Scientist: A tryptophan sits in a loop at the center of this site, with two histidines close by. The target is a cytochrome c domain-containing protein from Gammaproteobacteria, and the binder is a nanobody.

The target sequence is MNRLVMFLMLATLLSACGSGEQDTAQKSPPVTADLRRSSDVATVQKGFRLYQENCATCHGSEGQGAPNWQQVGADGKYPPPPLNGTGHAWHHPQAALVRTIKHGTVAIGGKMPALGEKLDDEEIAAVITWFQSRWPDELYQAWARMDRQSRQN

The starting nanobody is QVQLVESGGGLVQAGGSLKVSCAASGRTSSIATTAWFRQAPGKEREFVSGIFAGGYPFYADSVKGRFTISRDNTKNTVSLQMDSLKPEDTAVYYCAAITASYLSKGNPRVKLYWGQGTQVTVSS

Here is the predicted structure of the unmutated complex.
């Protein structure tokens, strides 16, 4: 229900409730086009397998990130962030996500290893497809608009 | 449910400063991230700045160094201080909240909420 259209569901109930219900004056995001995910089941399943094999030890089996990921650890480095929409991944375009997976972050002071010798471009795209499948539809649509704009430069 | 109300928009001259604020109500403890987006006439909504519940700020490249996001823990308010404003910063500024709730072990439900927006106009 919450993925479908939140304000439409609230509109069907607003007339019955007290003053608190209409305080959800939240409007649907200003989406000029329906930017749906077009991933098939096979790609999501491939991404899931690759994610479990290469990513889950650090980023969690559901993409939830390491505990206390917002705090610098005892090693002076940030722990692995969430990939489920509550971390950094949604505000970076596809090219940046691919670059981070390929090259890791060790050279720039992080602790994520480079995965480009283990995963090819299609496999990296499948991993990204899987963890984006955890995002709310509206968050994915916001990401997709930003990603499209980044490629038009 | 989370409700977001923006305030502080207005008209300002180029080079000036303006502060917009976002007051959150409802189940605010579920907010993992509060972010600002903006939409200029004829353009798609774009990311501006965000702040995690732990206080870590982050910015789009186009505003880095000019905009400062901050959080008031006691008022459930996130503010965006906008300095050195340019005509290109003219837009409706929207507050967004990304919430997480853990209904099952290791599988959070992530949702996105929007405010109504506040107009910022930068004249030359």
């Amino acid at each position: 229900m919450n993925r479908l259209v939140m304000f439409l569901m609230l509109a069907t109930l607003l007339s019955a409730c007290g003053s608190g219900e209409q305080d959800t004056a939240q409007k649907s995001p200003p989406v000029t086009a329906d930017l749906r995910r077009s991933s098939d089941v096979a790609t999501v399943q491939k991404g899931f397998r690759l994610y479990q094999e290469n990513c889950a030890t650090c980023h969690g089996s559901e993409g939830q990130g390491a505990p206390n990921w917002q705090q610098v650890g005892a090693d002076g480095k940030y722990p692995p962030p969430p990939l489920n929409g509550t971390g950094h991944a949604w505000h970076h375009p596809q090219a940046a996500l691919v670059r981070t997976i390929k090259h890791g972050t060790v050279a720039i002071g992080g602790k994520m290893p480079a995965l480009g010798e283990k995963l090819d471009d299609e496999e990296i795209a499948a991993v990204i497809t899987w963890f984006q499948s955890r995002w709310p539809d509206e968050l994915y649509q916001a990401w997709a608009r930003m990603d499209r704009q980044s490629r038009q430069n | 449910q989370v409700q977001l109300v923006e305030s502080g928009g207005g008209l300002v001259q180029a080079g000036g400063s303006l502060k917009v604020s976002c007051a959150a109500s409802g189940r605010t403890s579920s907010i993992a991230t509060t972010a600002w987006f903006r939409q200029a006439p004829g353009k798609e909504r774009e990311f501006v700045s965000g702040i995690f519940a732990g206080g870590y700020p982050f910015y789009a490249d186009s505003v880095k160094g000019r905009f400062t996001i901050s959080r008031d823990n006691t008022k459930n308010t996130v503010s965006l201080q906008m300095d050195s404003l340019k005509p290109e910063d003219t837009a409706v500024y929207y507050c967004a909240a990304i919430t997480a709730s853990y209904l099952s072990k290791g599988n959070p439900r992530v949702k996105l909420y929007w405010g109504q927006g506040t107009q910022v106009t930068v004249s030359s």

How does it sit?

Colleague: Numbering sequentially along each chain, binder Phe37, Phe47, Phe58 and Ile98 surround that tryptophan, target Trp90. CDR2 covers target Trp69, Gln70, His88 and His91, while CDR3 reaches Pro136 and the helix bearing Glu138. All structures and outcomes here come from computation, and none from experiment. Each candidate is compared with the parent, the best design up to that point.

Scientist: Take K111Y, in CDR3, where the lysine only grazes target Pro136.

Colleague: Predicted affinity falls sharply, and the model cannot place the nanobody reliably. So light a contact doesn't explain that, though this loop may need a flexible or charged residue.

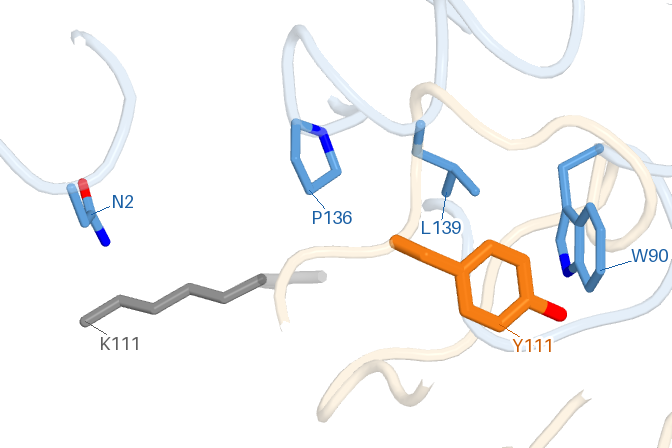
K111Y is overlaid on the parent's pose near target Trp90, Pro136 and Leu139, with the old side chain gray, the new one orange and target residues blue. Dashes in these pictures mark polar contacts in a single prediction; the text counts only contacts that most of the models share.

Scientist: What about F58L? That CDR2 phenylalanine rests against target Trp90 and His91.

Colleague: It is expected to be a weaker binder. Leucine keeps His91 but loses Trp90, and the nanobody moves. It is hydrophobic, but probably too short to span both rings.

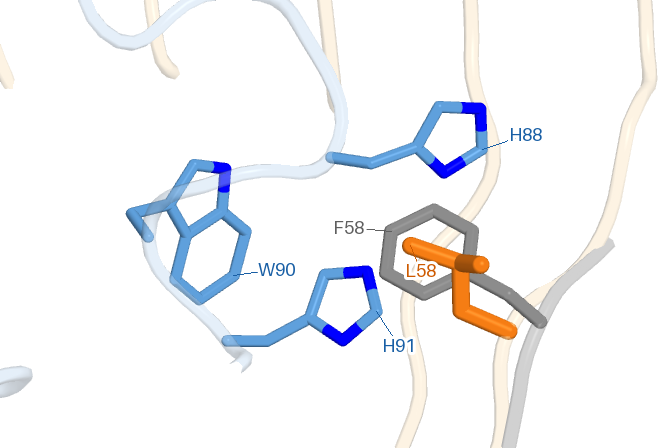
F58L is shown with target His88, Trp90 and His91.

Scientist: And N107S, where the CDR3 asparagine brushes target Glu62?

Colleague: Predicted affinity rises, and this becomes the parent. Serine also just brushes Glu62, but the nanobody resettles: its Pro108 meets target Gln64, and its Trp114 hydrogen-bonds to target Glu138. The benefit seems indirect.

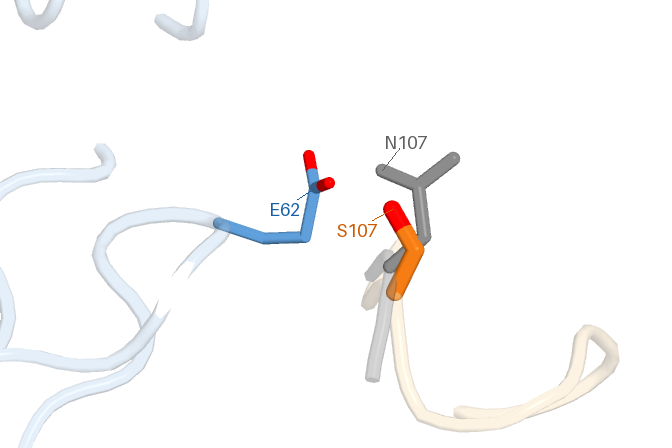
N107S is shown beside target Glu62.

Scientist: Suppose F58L is made on this parent, again replacing the ring against Trp90 and His91.

Colleague: The calculation strongly disfavors it. Leucine again holds only His91, the binder slips, and a backbone hydrogen bond between binder Arg45 and target Arg145 disappears. Ser107 apparently cannot compensate for the missing ring.

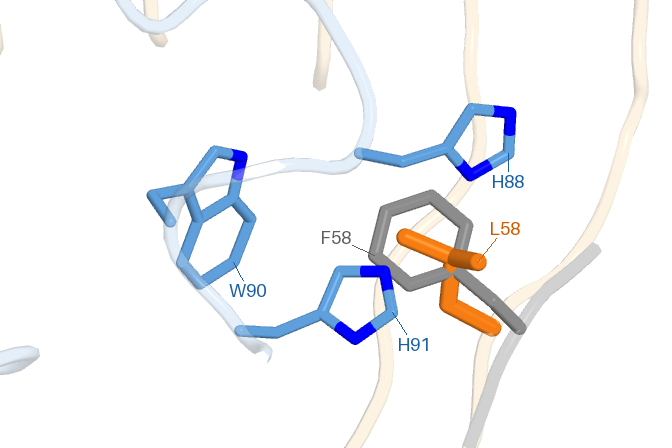
F58L, in the Ser107 background, is shown with target His88, Trp90 and His91.

Scientist: How about F58S, putting serine in place of that same ring?

Colleague: By the model, it is far less likely to bind, and no dependable placement emerges. A small polar side chain presumably leaves Trp90 and His91 poorly covered.

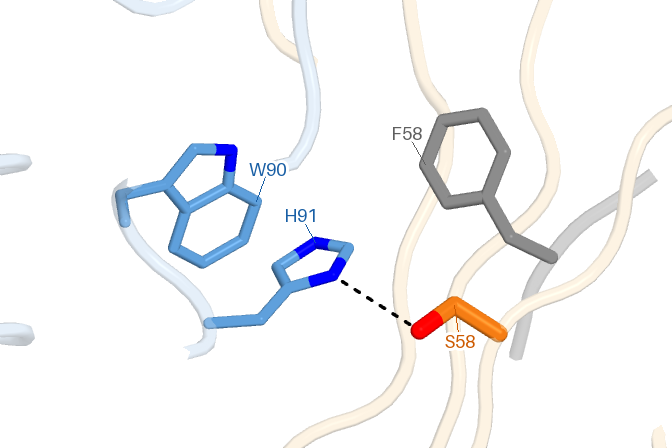
F58S is shown with target Trp90 and His91.

Scientist: In CDR3, Leu112 lies against target Glu138 and Leu139. What does L112F do?

Colleague: It is expected to be a stronger binder and becomes the parent, retaining Ser107. Phenylalanine keeps both contacts and adds target Pro136, whose ring suits an aromatic face. That extra coverage plausibly outweighs losing the hydrogen bonds from binder Arg45 and Trp114.

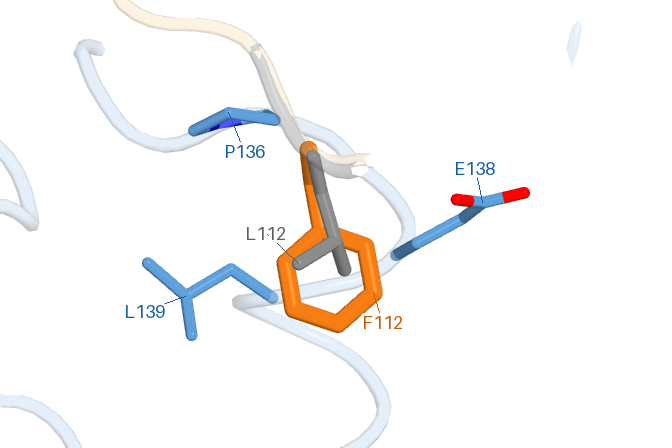
L112F is shown with target Pro136, Glu138 and Leu139.

Scientist: And F58N, an amide where the phenylalanine meets Trp90 and His91?

Colleague: Predicted affinity drops steeply. Asparagine touches only His91, and the binder moves, bringing its Phe52 against that histidine too. Neither seems to replace the contact with Trp90.

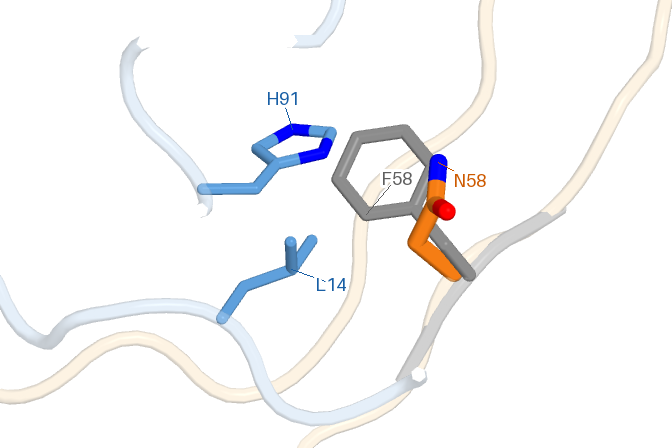
F58N is shown near target Leu14 and His91, with the parent overlaid on the new pose.

Scientist: F58V offers those two target rings a branched hydrophobic side chain instead.

Colleague: That is expected to be a much weaker binder. Valine keeps His91, joined by binder Phe52, but misses Trp90. Hydrophobicity alone appears insufficient without a broad ring's reach.

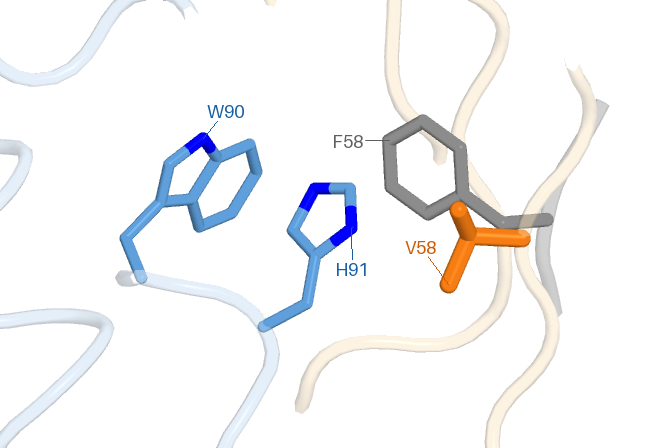
F58V is shown with target Trp90 and His91.

Scientist: Phe52, also in CDR2, contacts target Trp69, Gln70, Gly87 and His88. What happens with F52P?

Colleague: The calculation disfavors it. Proline retains only Trp69. As the binder adjusts, its Thr33 hydrogen-bonds to the backbone of target Thr86 and its Tyr56 meets target Tyr78, but these probably cannot replace a ring bridging two target loops.

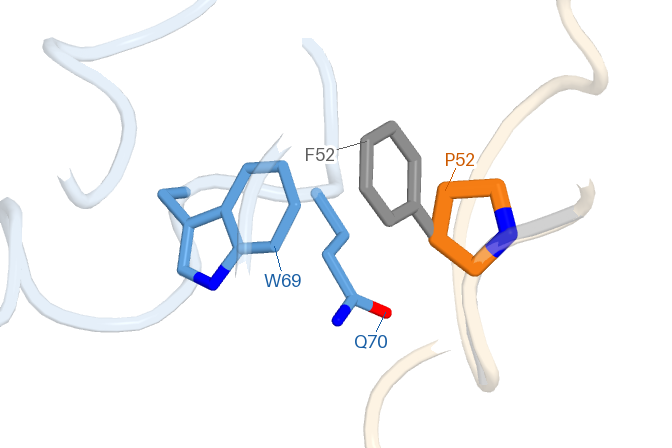
F52P is shown with target Trp69 and Gln70, the parent overlaid on the new pose.

Scientist: In this parent, Ser107 sits against target Glu62. What about S107G?

Colleague: Predicted affinity is essentially unchanged, so serine stays. Glycine makes only a glancing contact with Glu62, suggesting that the hydroxyl contributes little.

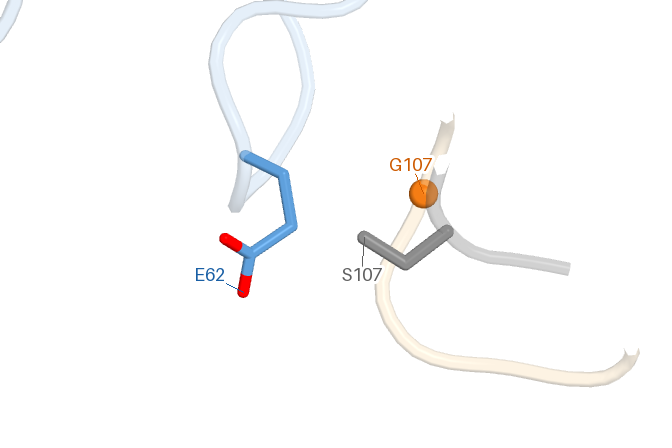
S107G is shown beside target Glu62, with the parent overlaid on the new pose.

Scientist: Consider T33D, in CDR1, where the threonine skims target Thr86.

Colleague: It is much less likely to bind, by the model, which settles on no trustworthy arrangement. A carboxylate may be costly to bury beside the backbone carbonyls of that target loop, but this is conjecture.

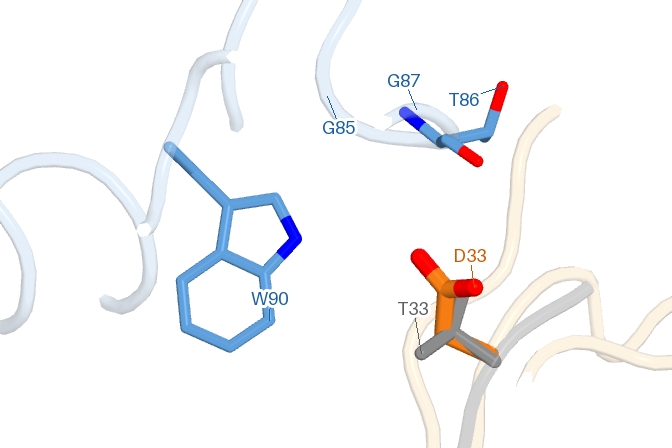
T33D is overlaid on the parent's pose near target Gly85, Thr86, Gly87 and Trp90.

Scientist: Ala100, in CDR3, also skims Thr86. How does A100L fare?

Colleague: The calculation has no real preference, and alanine stays. Leucine only brushes target Asn84 and Thr86, while binder Pro108 gains contact with target Glu62. The added bulk seems to find no pocket.

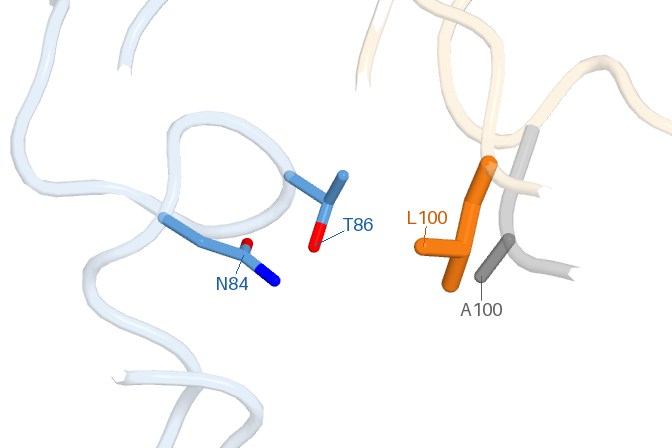
A100L is shown with target Asn84 and Thr86.

Scientist: What if F52K replaces the ring touching Trp69, Gln70, Gly87 and His88?

Colleague: Predicted affinity falls. Lysine hydrogen-bonds to the Gly87 backbone and keeps His88, and binder Arg45 regains its bond to target Arg145. But Trp69 and Gln70 are lost. Like proline, lysine covers only part of the patch, which likely explains both results.

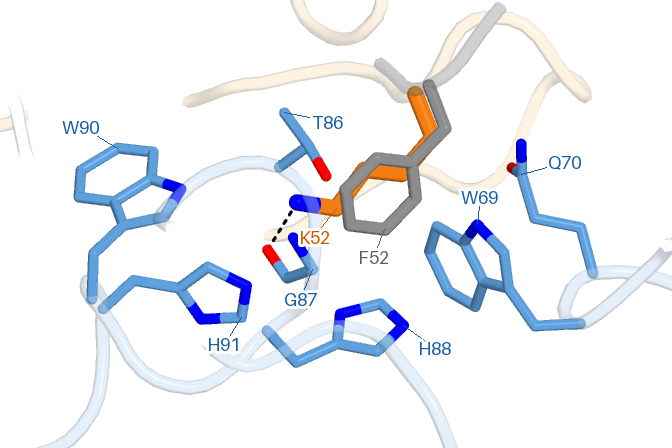
F52K is shown among target Trp69, Gln70, Gly87, His88 and their neighbors.

Scientist: And S107P, a rigid residue for the serine against Glu62?

Colleague: It is expected to bind about as well, and the parent stands. Proline touches Glu62 lightly, and binder Pro108 now leans on that glutamate. Serine, glycine and proline all seem acceptable here.

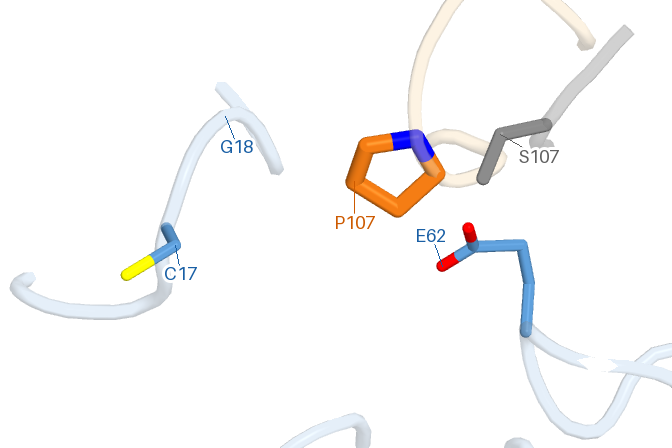
S107P is shown near target Cys17, Gly18 and Glu62, with the parent overlaid on the new pose.

Scientist: Pro108 itself has only faint contact with target Gln64 and Asn84. What does P108Y do?

Colleague: Predicted affinity holds level, so the edit isn't kept. Tyrosine settles against Gln64, and the bond from binder Arg45 to target Arg145 returns. A ring on this polar rim probably gains little.

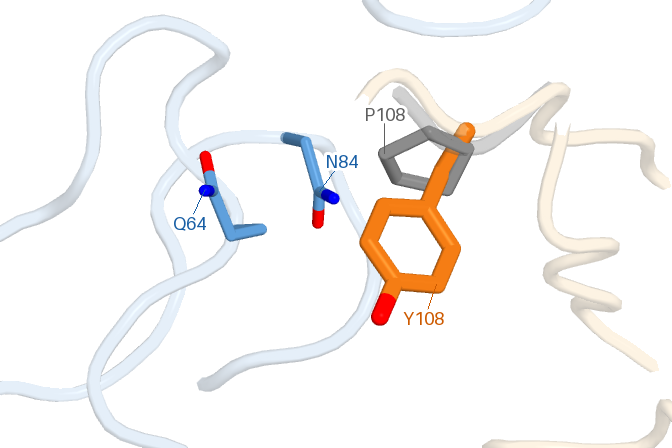
P108Y is shown with target Gln64 and Asn84, the parent overlaid on the new pose.

Scientist: F112W enlarges the ring that covers target Pro136, Glu138 and Leu139.

Colleague: The calculation disfavors it heavily. The nanobody docks differently, with the tryptophan against target Phe48 and Arg134. The indole may be too bulky for the original spot.

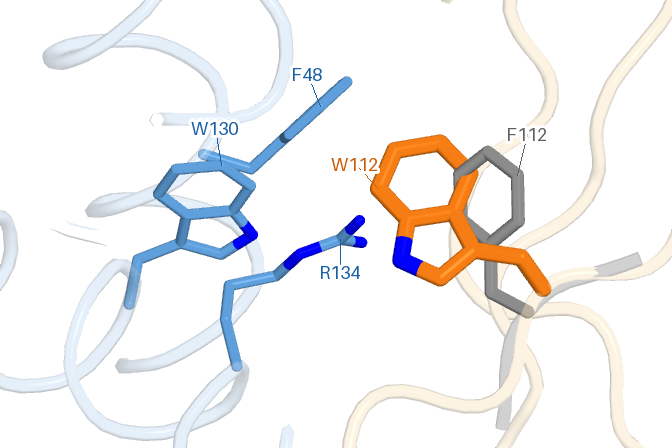
F112W is shown with target Phe48, Trp130 and Arg134, the parent overlaid on the new pose.

Scientist: Gly54, in CDR2, makes a backbone hydrogen bond to target Gln70. What about G54F?

Colleague: Predicted affinity falls a long way. The binder takes another orientation, with the new ring on target His91 and His92 and the Gln70 bond gone. There may be no room for it beside Gln70.

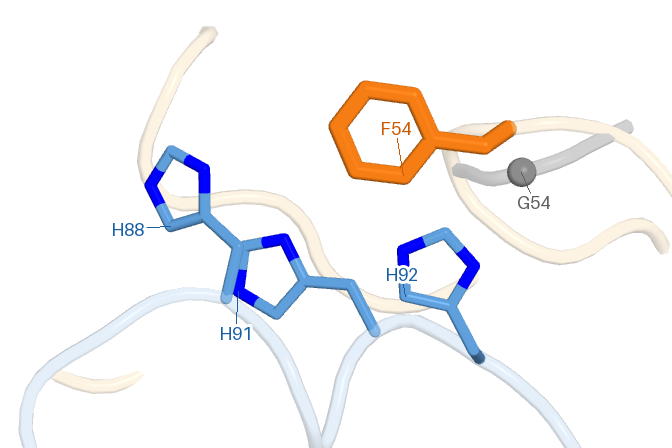
G54F is shown with target His88, His91 and His92, the parent overlaid on the new pose.

Scientist: And G54A, adding just a methyl to the glycine bonded to Gln70?

Colleague: That too is expected to be a far weaker binder. Alanine touches Gln70, but the hydrogen bond is lost and the binder is displaced. Both substitutions suggest that this turn needs glycine's small size or backbone freedom.

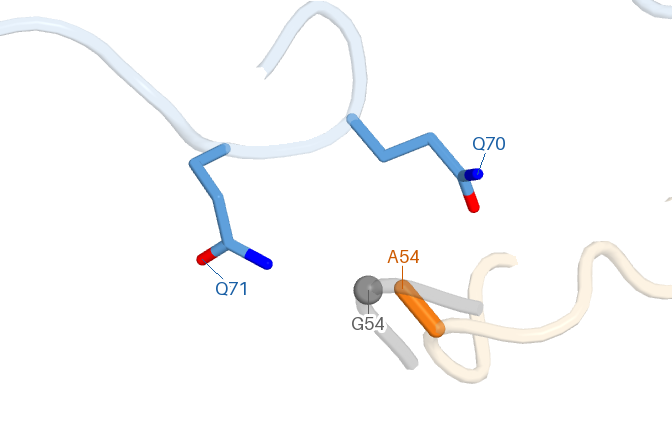
G54A is shown with target Gln70 and Gln71.

Scientist: Which design comes out best overall?

Colleague: The one carrying N107S+L112F. It is expected to be a much stronger binder than the start, and its interface is modelled with confidence.

Its sequence is QVQLVESGGGLVQAGGSLKVSCAASGRTSSIATTAWFRQAPGKEREFVSGIFAGGYPFYADSVKGRFTISRDNTKNTVSLQMDSLKPEDTAVYYCAAITASYLSKGSPRVKFYWGQGTQVTVSS

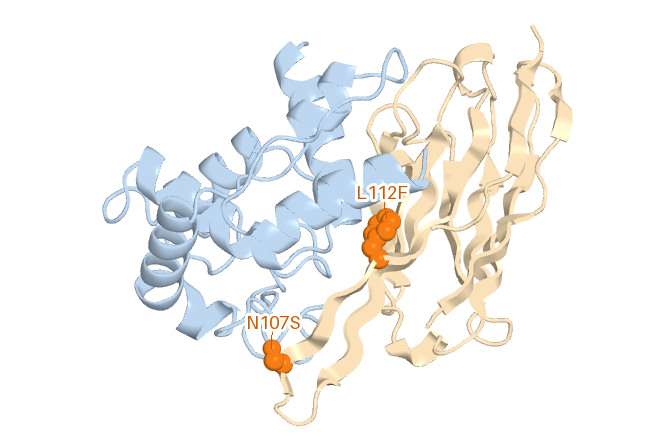
The final complex has the target in pale blue, the binder in pale orange, and the N107S+L112F side chains as orange spheres.

Scientist: So what does this target want from a binder?

Colleague: The predictions favor broad aromatic coverage: binder Phe58 across target Trp90 and His91, Phe52 bridging target Trp69, Gln70, Gly87 and His88, and Phe112 over target Pro136, Glu138 and Leu139. They favor Gly54 for its backbone bond to target Gln70, and a compact residue at binder position 107. Binder Phe37, Phe47 and Ile98 also enclose Trp90, and binder Glu44 forms salt bridges with target Arg145 and Arg148, though no edit tests these.

Extra bulk at binder positions 100 and 108 brings no predicted gain. The calculations argue against replacing the rings at 52 and 58 with non-aromatic residues, adding a side chain at 54, or using tryptophan at 112. They also disfavor aspartate at 33 and tyrosine at 111, so even a residue with little target contact may not be free to change.